Scientist: The target is a bacterial DUF134 domain-containing protein: MARPQRNRKICTGPNILQFAPAGATQTVQLTVDEYEALRWVDFEKLTHKEAAQLMDVSRTTVTEIYESARNKVAECIVTGKGLSIEGGNYHICDGHPKYGCTRQCEKRLNHPLYKTYNGKESTL

The starting design is this 76-residue minibinder: SLSPDEILALVRALIDRLERTRDEEFAFRAMEIIHEAARRIHGEADAEQRRDFYRLGIRFEDILDEMLEARKRAAQ

Here is the predicted structure of the unmutated complex.
Amino acid sequence: MARPQRNRKICTGPNILQFAPAGATQTVQLTVDEYEALRWVDFEKLTHKEAAQLMDVSRTTVTEIYESARNKVAECIVTGKGLSIEGGNYHICDGHPKYGCTRQCEKRLNHPLYKTYNGKESTL
Amino acid sequence: SLSPDEILALVRALIDRLERTRDEEFAFRAMEIIHEAARRIHGEADAEQRRDFYRLGIRFEDILDEMLEARKRAAQ
């Protein structure tokens, strides 16, 4: 069995993973990639195309994830269910603060330009 | 220290210069500066400033990808 693919790039993920009205007995699962699509599109006001660039997926994929996420939030609000943010198909951007953006970022670490700097600092 | 608007102007200038020059050593330095800018923007910028920063980041990544492709062609 092939290793599961992580295919949606997430910046840092959510800080708060659970939301519930008092007495809620059911929860809806919002996946981490669904959370990220809502964040880019609704909170950060980016287009689906721009969010797709940041999440490293197609625009169509963002639209699908985003619509699924909107439906789940609507379900929670309309029916009084809690929301749990977990799961999904994703990986954390290598620039995550825990690892720093300096040398542990796989994209930047593997970038052929990362280790070729040997001149003076830019004058800008 | 620089304000968020001043940070955005700096980042835009770095990206404009990289787009024009395609200098690999400058690209690495710009990359480091933009990552530092991201921390300042995250902590200090309003929503419009953050959106502008993310759009600059998209532009920067596109330029880096073009440079990498050009390097691959030159190596063949």

Where does it sit?

Colleague: Its third helix lies against target W40, E44, K45, L46, E50, Q53 and L54. Its second reaches target R108 and Y117, and its first touches L124. All structures and binding effects here are computed predictions, not measurements.

Scientist: Is the binder weaker or stronger with Y54F and D62F?

Colleague: Much weaker, by prediction. On helix 3, Y54 rests against target W40, E44 and L46, while D62 hydrogen-bonds to target Q53. The variant has no reliable placement. Both mutations remove polar groups, which may matter beside these partly polar residues.

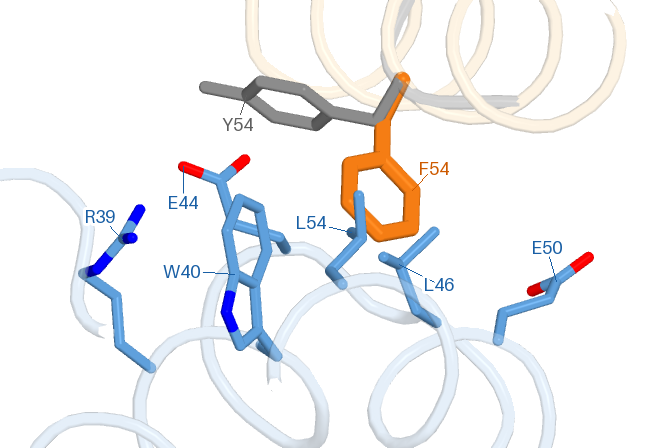
Y54F on the earlier pose, with the old side chain gray, the new orange, and target residues including W40, E44 and L46 blue. In every panel, a dashed line is a polar contact in that particular model; some don't hold up in repeat predictions, and the text doesn't count them.

Scientist: Is binding diminished with R51V and Y54M?

Colleague: Yes, predicted binding falls sharply. Binder R51, also on helix 3, lies along target K45 and L46. Valine has less reach and methionine lacks tyrosine's ring, but without a trustworthy pose, lost packing is only an inference.

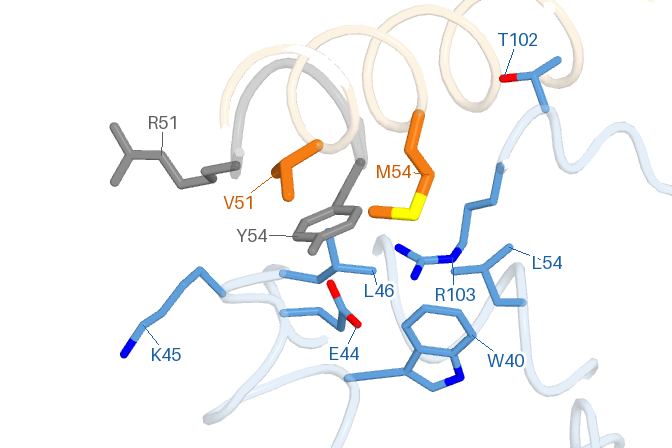
R51V and Y54M near target W40, E44, K45 and L46.

Scientist: Is the design with E32N and L64F worse than the incumbent?

Colleague: No, they're predicted to be comparable, so the starting design stays. Binder E32 on helix 2 grazes target Y114, whereas N32 hydrogen-bonds to it. On helix 3, F64 gains packing against target K98, which also forms a salt bridge with binder D65. The shifted pose loses binder H35's hydrogen bond to target R108, and the changes apparently balance out.

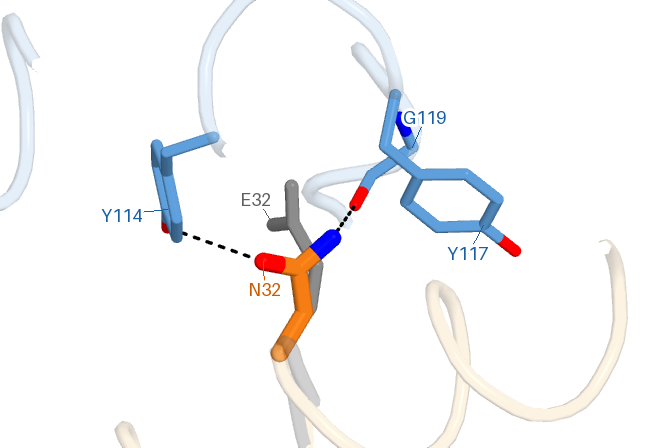
E32N near target Y114 and Y117, with the old binder laid onto the new pose.

Scientist: Weaker or stronger with E24A and R50Y?

Colleague: Far weaker in the prediction, with no dependable pose. Binder E24 on helix 2 has no steady partner, but R50 on helix 3 forms a salt bridge with target E44. Losing that positive charge is the likelier cause, though it isn't isolated.

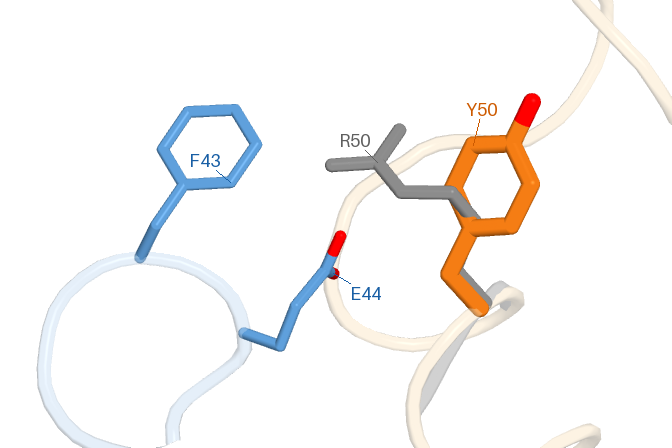
R50Y on the earlier pose, beside target F43 and E44.

Scientist: Do H35M and E61F diminish binding?

Colleague: Yes, modelled binding drops. The pose shifts, and M35 on helix 2 keeps histidine's packing against target R108 without its hydrogen bond. On helix 3, E61 has no stable contact and F61 only brushes R108. A bulky ring may suit this polar spot poorly.

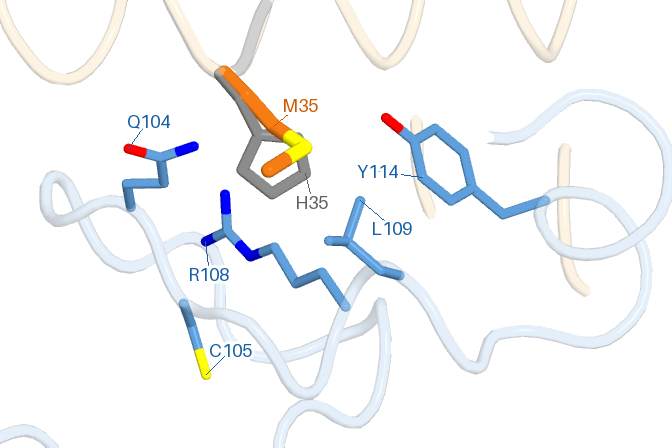
H35M near target R108 and L109, with the old binder laid onto the new pose.

Scientist: Do E24W and I58A make a worse binder than the incumbent?

Colleague: Yes, it's predicted to be far worse, and its placement is uncertain. Unlike the unengaged E24, binder I58 on helix 3 nestles against target E50 and L54. Alanine is probably too small to fill that space, though W24 could also contribute.

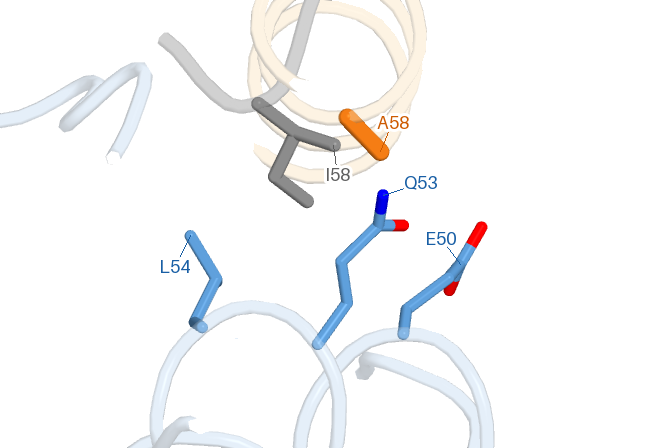
I58A beside target E50, Q53 and L54.

Scientist: Weaker or stronger with R17Q, E24D, R51L and R55P?

Colleague: Much weaker, as computed, with no convincing pose. Binder R17, on helix 1, and E24 lack steady contacts, but R51 meets target K45 and L46, and R55 pairs with target E50. Proline removes that charge and may distort helix 3, though any of the four mutations could contribute.

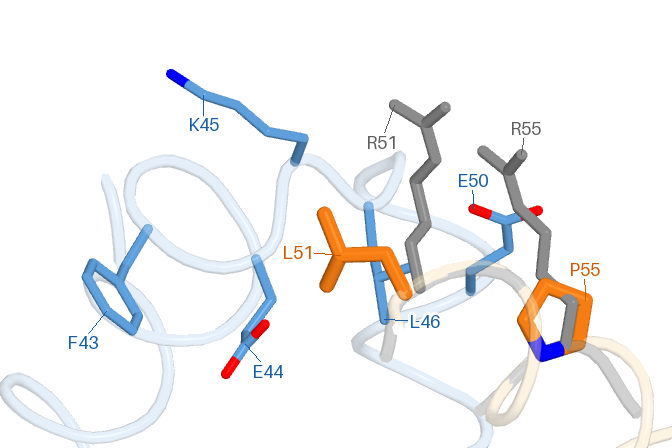
R51L and R55P on the earlier pose, near target K45, L46 and E50.

Scientist: Is binding diminished with R29I and R50I?

Colleague: Yes, greatly, in a prediction that settles on no reliable pose. Binder R29 on helix 2 has no regular partner, while isoleucine cannot replace R50's salt bridge to target E44. That again suggests the charge pair matters.

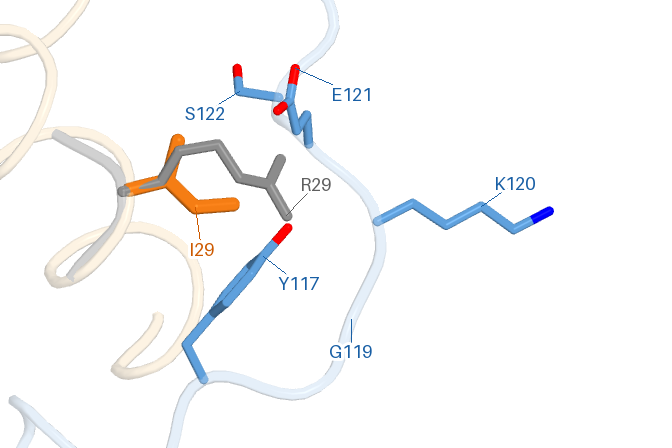
R29I on the earlier pose, near target Y117, K120 and E121.

Scientist: Is the design with F28N and R55K worse?

Colleague: Yes, its expected binding is far worse, and its pose is unresolved. Binder F28 on helix 2 lies against target Y117, and asparagine gives up that aromatic surface. Lysine keeps R55's charge but may meet target E50 differently. Either could be responsible.

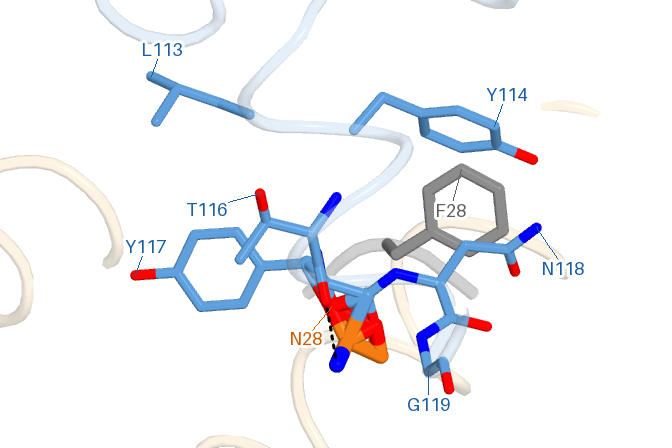
F28N near target Y114 and Y117.

Scientist: Weaker or stronger with L14I, F26V, H35I and L64T?

Colleague: Far weaker by prediction, without a credible pose. The mutations span all three helices, but only H35 has a steady partner, target R108. All four replacements branch close to the backbone, which might destabilize the binder's helices.

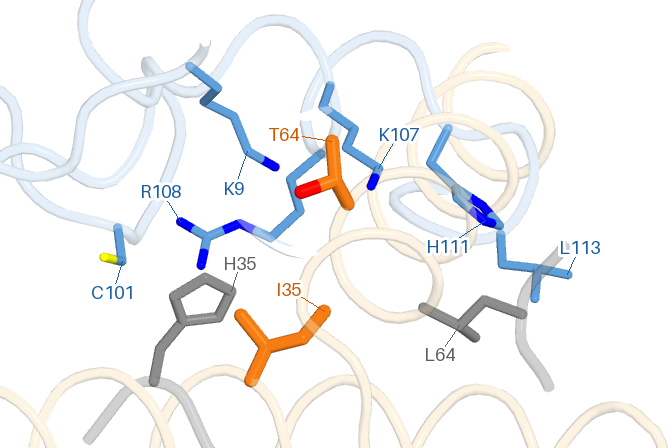
H35I and L64T on the earlier pose, with target residues including K107 and R108.

Scientist: Is binding diminished with F28R and Y54R?

Colleague: Yes, computed binding falls steeply, leaving no clear placement. The binder loses the rings that meet target Y117 and the W40, E44 and L46 patch. Flexible, charged arginines probably replace that packing poorly.

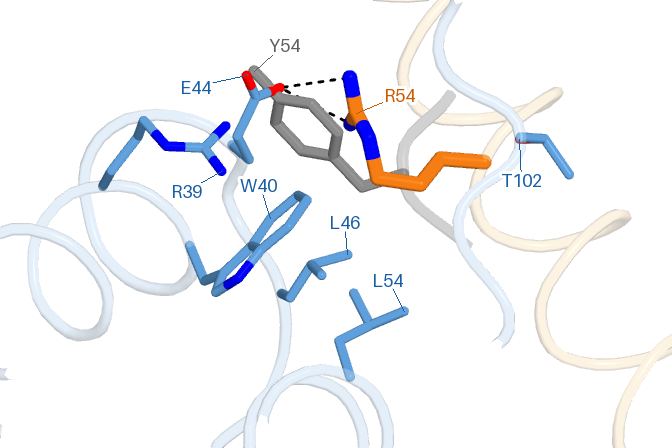
Y54R near target W40, E44 and L46.

Scientist: Is the design with H35A, E61S, D62N and L68E worse than the incumbent?

Colleague: No, it's predicted to be better, and all four carry forward. The pose shifts, and binder position 35 trades target R108 for light contact with C105, E106 and L109, so histidine's hydrogen bond looks dispensable. Binder S61 gains packing against target G100, N62 preserves the hydrogen bond to target Q53, and position 68 on helix 3 remains unengaged. Smaller side chains at 35 and 61 may let the helices settle differently.

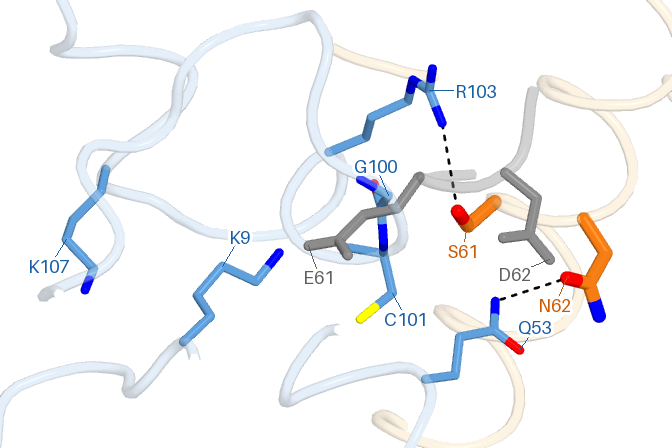
E61S and D62N near target Q53, G100 and R103.

Scientist: Weaker or stronger with Y54W and N62L added?

Colleague: Weaker, by prediction. Binder W54 keeps tyrosine's partners and adds target C101 and T102. The pose shifts, bringing binder M31, A38 and R39 against target P97, T102 and Q104, respectively. But L62 touches target Q53 without hydrogen-bonding, and lost polar interactions may outweigh the extra packing.

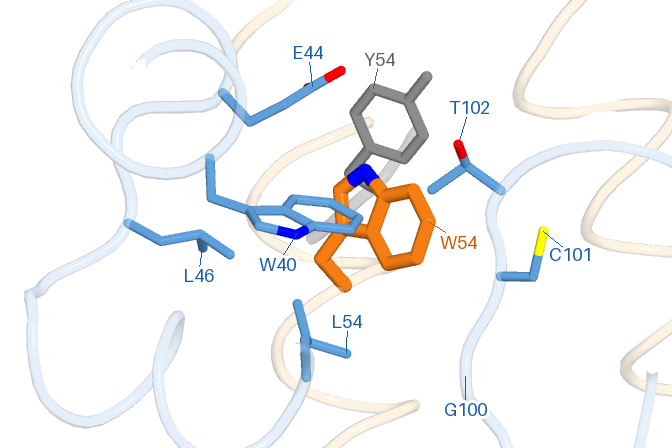
Y54W near target W40, E44, L46, C101 and T102.

Scientist: Do A45G and E48D diminish binding?

Colleague: No, modelled binding is enhanced, making this the incumbent. On helix 3, E48 has no steady partner, whereas the shorter D48 forms a salt bridge with target K45 in a shifted pose. Binder position 45, in the preceding loop, stays unengaged, though glycine's flexibility might help the adjustment.

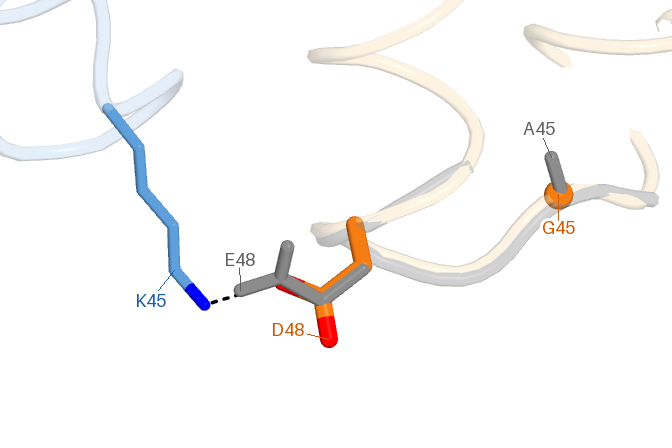
E48D and A45G near target K45, with the old binder laid onto the new pose.

Scientist: Is the design with H42I and G43P worse?

Colleague: No, it's expected to bind better, and both are kept. At the end of helix 2, H42 touches and hydrogen-bonds to target Q104, while I42 makes no lasting contact, nor does either residue at 43. As the pose shifts, binder M31, E36 and F53 gain packing against target R108, L109 and Q104, respectively. The benefit may be indirect, through a reshaped helix end.

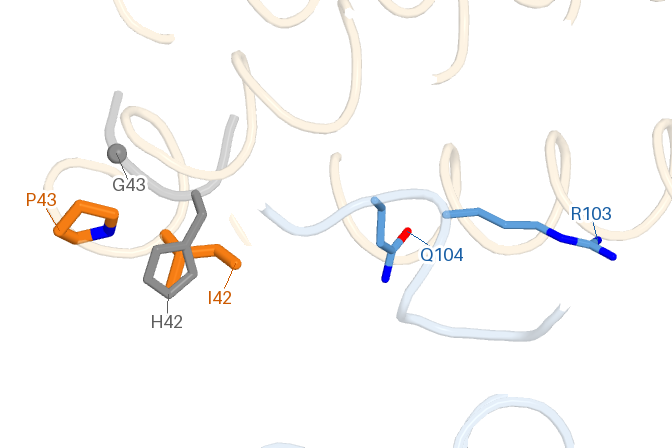
H42I and G43P with target R103 and Q104.

Scientist: Weaker or stronger with E32M and S61Y?

Colleague: Weaker, as computed. Binder E32 now rests against target Y114, whereas M32 only skims target L109. Binder S61 touches and hydrogen-bonds to target R103, and Y61 transfers both contacts to target R108. Either lost partner could explain the drop.

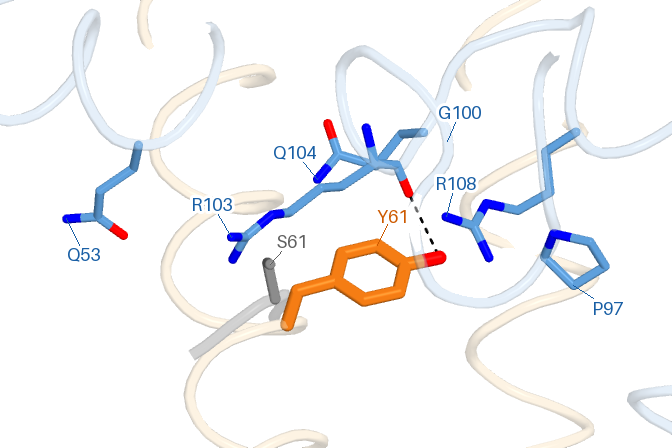
S61Y near target R103, Q104 and R108.

Scientist: Which design is best overall?

Colleague: The one carrying H35A, H42I, G43P, A45G, E48D, E61S, D62N and L68E. It is predicted to bind far better than the start, with a confidently modelled interface: SLSPDEILALVRALIDRLERTRDEEFAFRAMEIIAEAARRIIPEGDADQRRDFYRLGIRFSNILDEMEEARKRAAQ

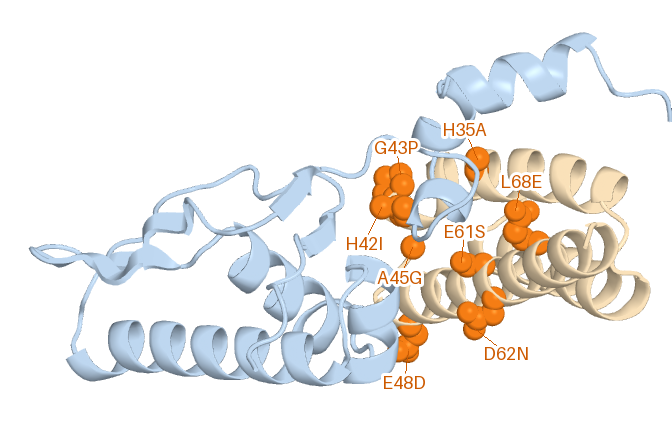
The final complex, with the target pale blue, the binder pale orange and the mutated side chains as orange spheres.

Scientist: What does this target want from a binder?

Colleague: The predictions favor a helix 3 with arginines at 50 and 55 pairing with target E44 and E50, and R51 lying along target K45. They favor tyrosine at 54 against target W40 and L46, isoleucine at 58 against target L54, a small polar residue at 61 for target R103, and a hydrogen-bonding residue at 62 for target Q53. In the final pose, binder E68 also pairs with target K98. Helix 2 supplies aromatic F28 for target Y117, M31 for R108, small A35 for L109 and positive R39 for E106.

The predictions disfavor removing those helix 3 arginines, replacing F28 or Y54, shrinking I58, and placing aromatic rings at 61 or purely hydrophobic residues at 62. Every design changes several residues together, so each preference remains an inference.